Target, the Zn-ribbon domain-containing OB-fold protein of Halomicroarcula marina: MSPDQDQRRGHDAFLDAVDADDAFYVECSNGHGSLPPRRACPHCGDQQLAERSLPETGRVQAHTVVHVPTEEFAGRAPYVTAIADFGPVTLTGLVVDSRAEDVENGMTVAVDTDETPEGDTSALVFVPR

Starting design, a 70-residue minibinder: SLEEEMERLLESAKGKSIEELIKLALKAREIFYKKLVRGAKGEERKEKAREFWRGYQYFMFQMQDVLNSQ

Folding the sequences together gives this model.
């Protein structure tokens, strides 16, 4: 399996786990958390890796409002891309169930899956808590 | 190519702060949109939009590797 196909399978598997309410991250024997899954810890090279349950909530560390061209996304813009700290790992995703202007750094969120603005591709999302 | 651009953007992400990375994600989104969706119409546009979202989600997923490898 090519590296690109392998990484896309890892992305799909992670989203499936989130959808099943079983989100995970990878932890090495030295306690470093990481995602996406790799064969070795990106911090220290340790190859003793285990899946751990992702904490139920994290906090937005940074966000940006994405304005899209109006004609093709008129009912779905603007949207928010965010980086959120879940403790052992930091994740990227889209913030949903909130007006774009109401998203703030420090905001508590949980992971979920949702369709992208085009309606047929799954995305990692952050839902306010 | 889009793949070459993605690799270049991910390499440039190394060592950047969280604030710089969120801006890089916005820049990457704009580059992917321009290359795939801008100018397409009808059913072709829908297919290119799907390709755009798959690539952008994949880029954001790979950027997590940078975020978590400091």

The binder laid its second and third helices across target strands bearing Q61 to V66, Y79 to I83 and T90 to T92. Target E72, F73 and the loop around E118 met the early part of helix 3, while target H11, P36, R38 and H43 met its later part. All structures and binding effects described here were estimated by computation and would require testing at the bench.

The first mutant carried A49I in helix 3, where the alanine had rested against target E118. Predicted affinity for the target improved. The isoleucine kept that contact and also reached target F73, suggesting that a larger nonpolar side chain could cover aromatic surface beyond the reach of a methyl group. This mutant became the parent.

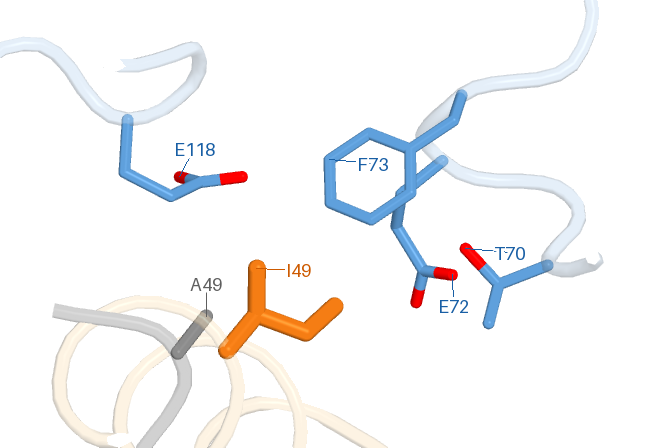
A49I beside target E72, F73 and E118, with the old side chain in gray, the new one in orange and target residues in blue. Here and below, any dashes link polar atoms that lie close in one sampled model; the description keeps to bonds found in a majority of the models.

I22L/M60Q/M63L altered residues facing the target's strands. Binder I22 had nestled among target A62 to T64 and T81 to I83. Binder M60 had touched target G93 and L94 and hydrogen-bonded through its backbone to T92, while binder M63 had met target I83 and T92. In this variant, the modelled hold on the target was far weaker. Binder L22 kept the same neighbors, Q60 lay against target T92, and L63 had no stable partner. The binder shifted, and its Y56 lost a hydrogen bond to target T81. Burying a polar amide at position 60 may have been costly, although the mutations were not separated.

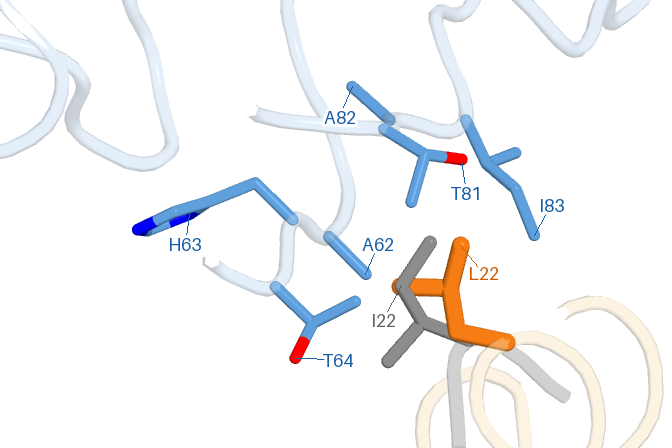
I22L among target A62, H63, T64, T81, A82 and I83.

I49N replaced the isoleucine lying against target F73 and E118. This variant was predicted to bind less tightly than the parent. The asparagine hydrogen-bonded to target E118 but no longer reached F73. A polar bond competing with water was probably a poor exchange for nonpolar packing, and I49 was retained.

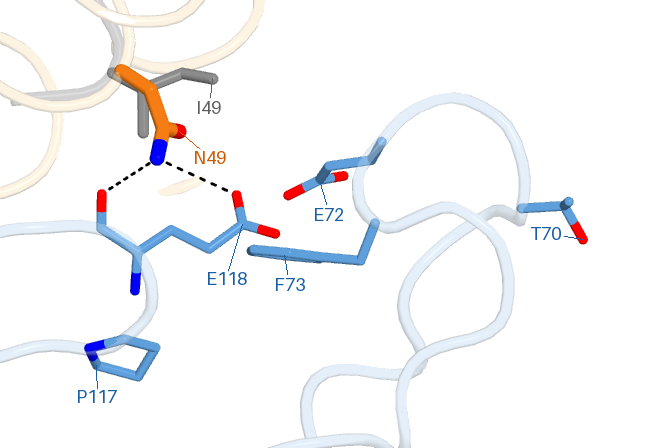
I49N near target E72, F73, P117 and E118.

In L21M/D65W/L67K, the original L21 had only grazed target I83, D65 had touched target P36 and formed a salt bridge with R38, and L67 had covered target I83 and T90. Modeling suggested that the binder lost affinity. The tryptophan spread over target P36, R38 and P42, the lysine touched only T90, and the binder moved, losing the bond from its M60 backbone to target T92. Removing the charge pair or placing a charge beside target I83 could each have contributed. The parent was kept.

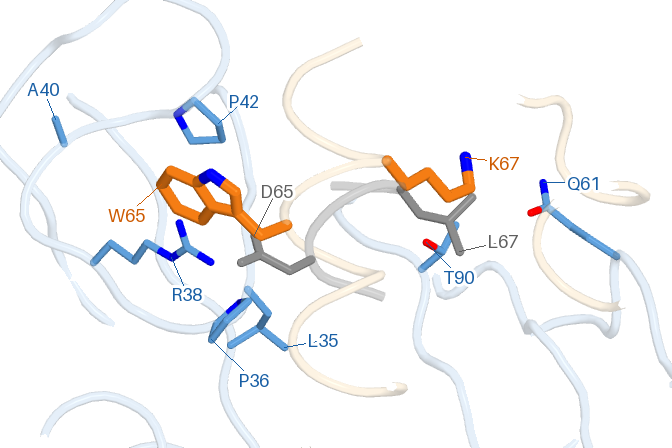
D65W and L67K with target P36, R38, P42 and T90.

I22N/M60H/Q64L changed the isoleucine seated between target A62 and I83, the methionine beside target G93 and L94, and a glutamine that had touched target L91 and T92 and hydrogen-bonded to the T92 backbone. The predicted effect on affinity was severely detrimental. The binder could not be placed reliably, so no new contacts could be assigned. Putting polar groups at nonpolar positions while removing a hydrogen-bonding side chain plausibly undermined the center of the interface.

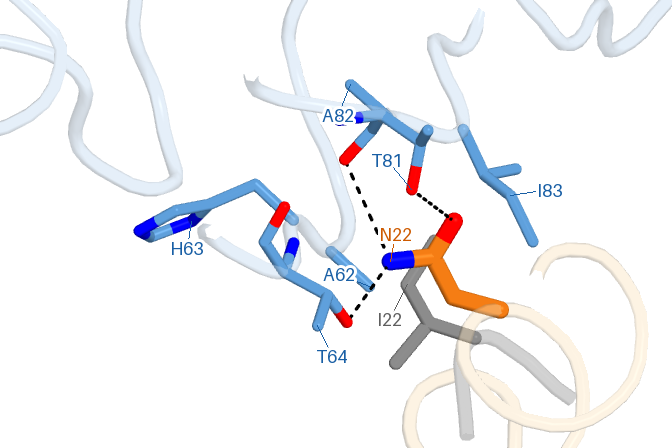
I22N with target A62 to T64 and T81 to I83.

Y58S/M60L replaced a tyrosine that had no persistent target contact in the parent, along with the methionine next to target G93 and L94. Modelled in complex with the target, this variant was seemingly a stronger binder. Binder S58 also lacked a steady partner, whereas L60 settled against target T81 and preserved the backbone hydrogen bond to T92. Leucine may have fitted the strand surface better while keeping the position nonpolar, though a contribution from Y58S could not be excluded. Both mutations were carried forward.

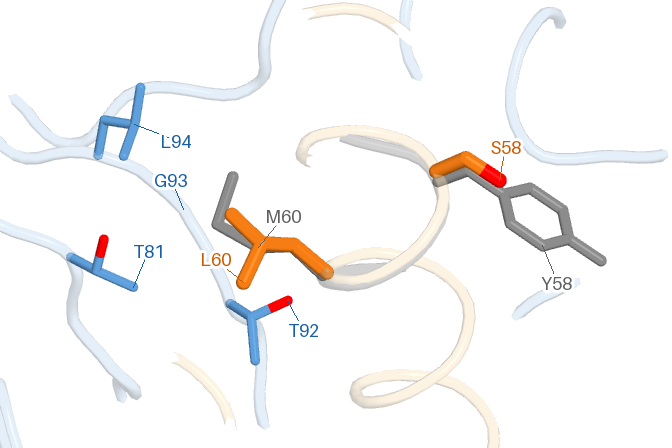
M60L and Y58S with target T81, T92, G93 and L94.

P18, Q19 and H29 were introduced in helix 2 by I18P/E19Q/R29H. Binder I18 had touched target Q61, A62 and I83, E19 had lacked a stable partner, and R29 had leaned on target V66. Computed affinity improved after these mutations. The proline stayed against target Q61 and I83, the glutamine hydrogen-bonded to the Q61 backbone, and the histidine kept V66 while adding packing and a hydrogen bond with Y79. Either new bond could have helped, and proline is often tolerated near the start of a helix. The triple mutant became the parent.

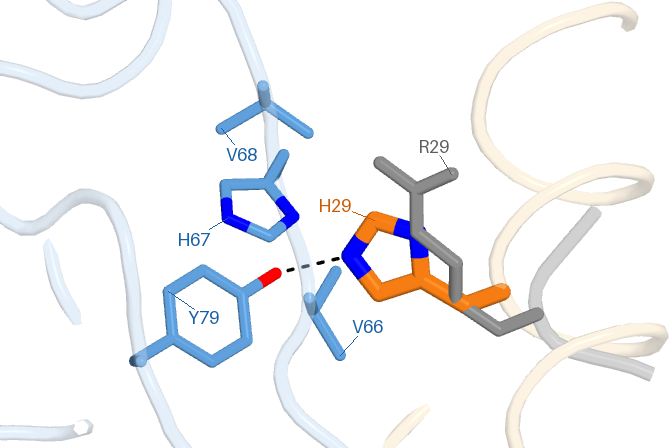
R29H beside target V66, H67, V68 and Y79.

E3Y/I22V/R50K combined a helix 1 position without lasting target contact, the isoleucine on the target's strands, and an arginine touching target E118. The binder's predicted hold was essentially unchanged. Binder Y3 remained unengaged, V22 kept target A62 to T64 and I83 but lost T81 and A82, and K50 touched target E118 and D120. A smaller β-branched residue and a conserved positive charge appeared to be adequate substitutes, but the mutations were not adopted.

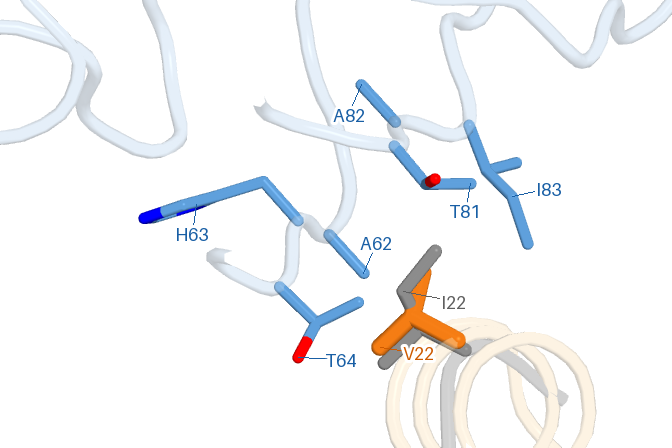
I22V among target A62, H63, T64, T81, A82 and I83.

L67M/N68D/S69G altered the end of helix 3. Binder L67 had covered target I83 and T90, and S69 had brushed target R38, P42 and H43. Binder N68 had touched target V89 and hydrogen-bonded to the T90 backbone and, through its own backbone, to H43. This variant was expected to bind far less tightly than the parent. The methionine kept the leucine's partners and the glycine skimmed target H43, but the aspartate held only H43. Binder L60 also lost its bond to target T92. Aspartate lacks the amide hydrogens of asparagine, which may explain the lost bond to target T90, and glycine may have loosened the helix end.

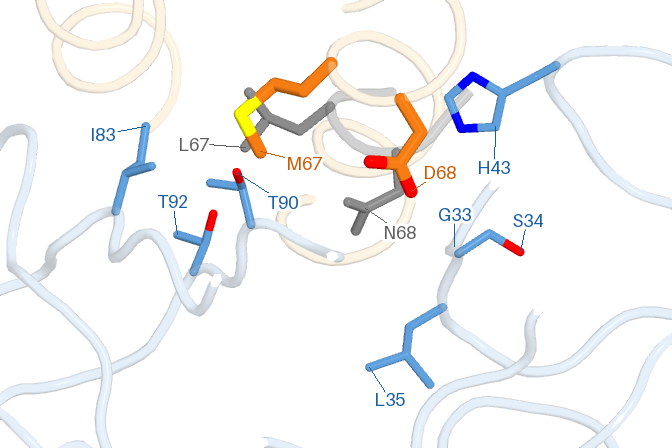
N68D and L67M with target S34, L35, H43, I83 and T90.

Q70S changed the terminal residue, whose backbone had hydrogen-bonded to target H43. Modeling suggested that the binder retained its affinity. The serine made only glancing contact with that histidine, implying that the terminal bond contributed little. The parent stayed in place.

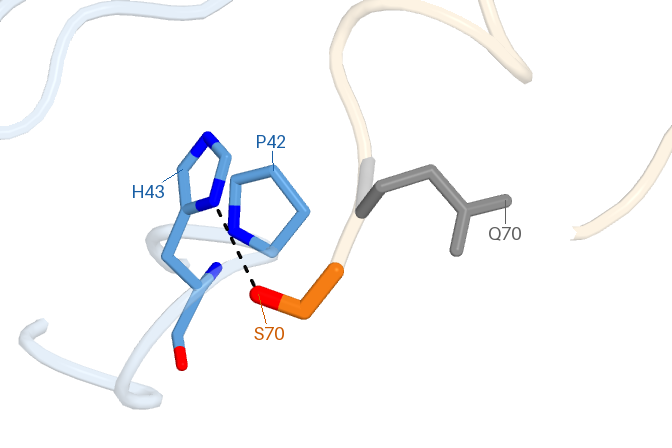
Q70S near target P42 and H43.

F61M/M63W replaced a phenylalanine lying on target H11 and L15 and a methionine lying on target I83 and T92. The computed effect on affinity was detrimental. Binder M61 kept target H11 and made a backbone hydrogen bond to R38 but lost L15, while binder W63 traded the earlier packing for a hydrogen bond to target T92. Binder Y56 and L60 both lost contact with target T81. The new bonds apparently did not repay the lost packing, although neither mutation was examined alone.

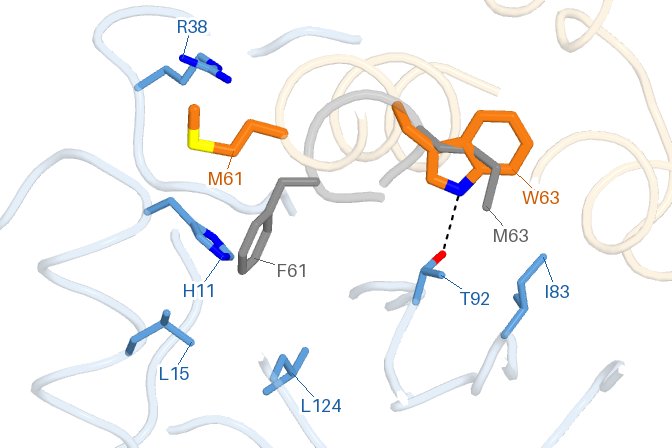
F61M and M63W with target H11, L15, R38, I83 and T92.

Y33D removed a helix 2 tyrosine that had only skirted target P69 and F73. In the modelled complex, this variant seemed no different as a binder. The aspartate formed a salt bridge with target R76, but binder R45 lost its bridge to target E72, and binder F52 and W53 parted from target F73. Gains and losses may have cancelled, and Y33 was retained.

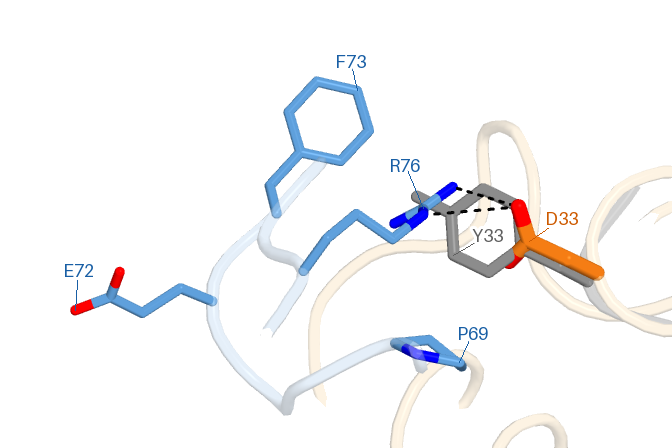
Y33D with target P69, E72, F73 and R76.

In L60E/Q62I, the leucine had rested on target T81 with its backbone bonded to T92, whereas the glutamine had had no regular partner. Predicted affinity was sharply reduced. Binder I62 remained unengaged, E60 touched only target T92, and the hydrogen bond from binder Y56 to target T81 disappeared. The likeliest cause was the cost of burying a carboxylate, in keeping with the other mutants that placed a polar residue at position 60.

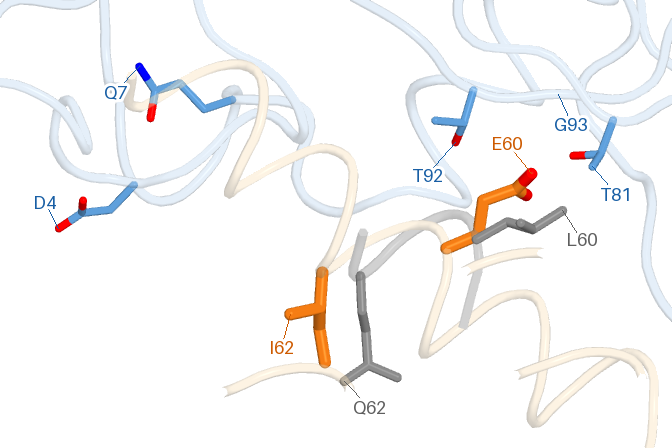
L60E and Q62I with target Q7, T81, T92 and G93.

Q70Y returned to the terminal glutamine and its backbone bond with target H43. The binder's computed hold on the target was about the same. The tyrosine found no lasting contact, again suggesting that this position mattered little, and it was not carried forward.

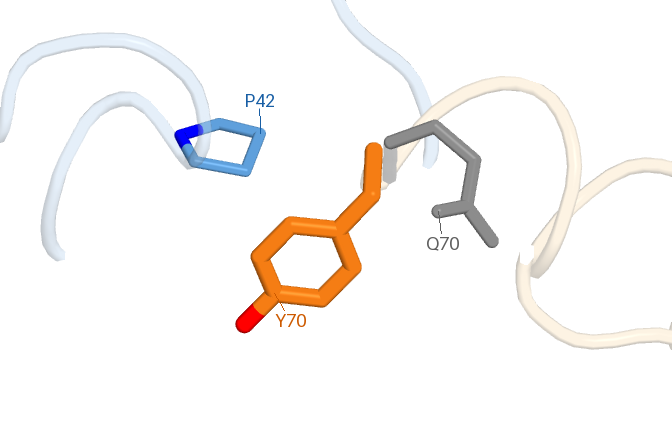
Q70Y near target P42.

L21M/R45W changed a leucine at the fringe of target I83 and an arginine that had lain against target E72 in a salt bridge. This variant was predicted to bind about as tightly as the parent, which was kept. The methionine stayed marginal, and the tryptophan touched target E72 without pairing charges. The salt bridge may have been worth little, or the broad indole ring may have compensated for it.

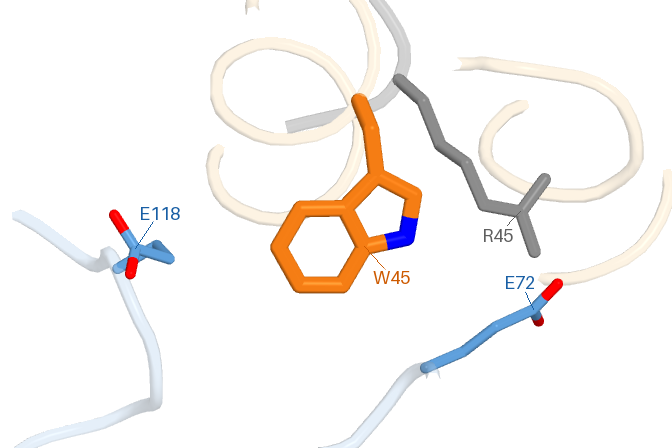
R45W beside target E72 and E118.

S69T altered the tail serine that had lightly touched target R38, P42 and H43. Modeling suggested that affinity was maintained. The threonine rested against target P42, while binder D65 lost contact with target P36. The added methyl group apparently offered no net advantage, and the parent was retained.

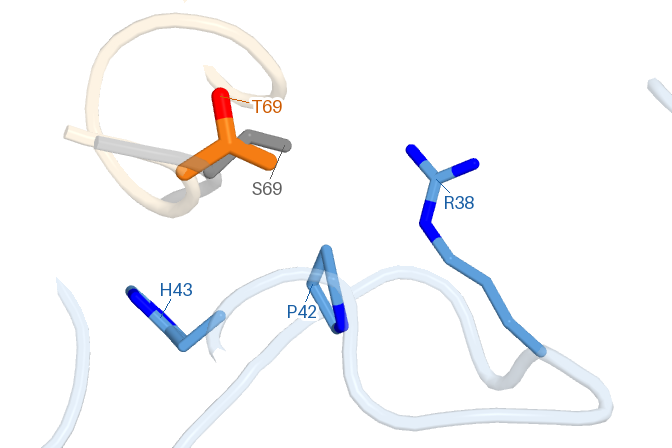
S69T with target R38, P42 and H43.

The best design overall carried I18P/E19Q/R29H/A49I/Y58S/M60L and was predicted to bind far better than the starting design.

Final sequence: SLEEEMERLLESAKGKSPQELIKLALKAHEIFYKKLVRGAKGEERKEKIREFWRGYQSFLFQMQDVLNSQ

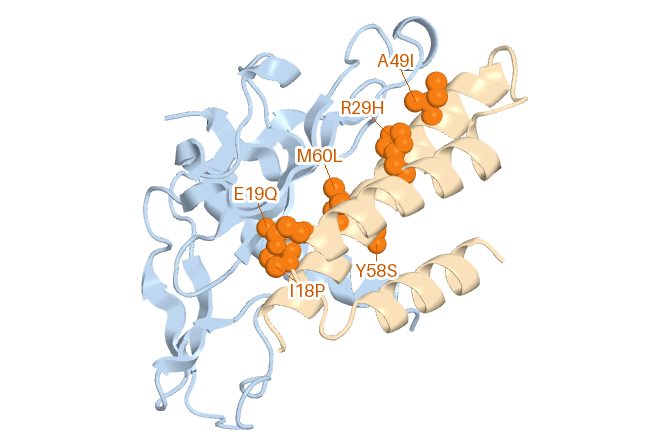
The whole final complex, with the target in pale blue, the binder in pale orange and side chains that differ from the start as orange spheres.

Taken together, the predictions favored a nonpolar core over the target's strands, formed by binder I22, L60, M63 and L67 around target T81, I83, T90 and T92. Valine was tolerated at position 22. Neutral hydrogen-bonding side chains bordered this core in the best design: binder Q19, Q64 and N68 reached the backbone of target Q61, T92 and T90, respectively, and binder H29 and Y56 bonded to target Y79 and T81. On the flanks, isoleucine was preferred to alanine or asparagine at binder position 49, and aromatic W53 and F61 covered the target patches around Y79 and L15. Binder positions 33, 45 and 70, and threonine at 69, allowed change without predicted gain.

The predictions argued most consistently against a polar or charged residue at binder position 60. They also disfavored mutants with leucine or asparagine at 22, replacements of F61, M63 or Q64, tryptophan at 65 with lysine at 67, or aspartate at 68 with glycine at 69. Because these mutations came in combinations, their individual costs remained uncertain, but the predictions as a whole favored keeping the nonpolar core and its hydrogen bonds to the target's strands intact.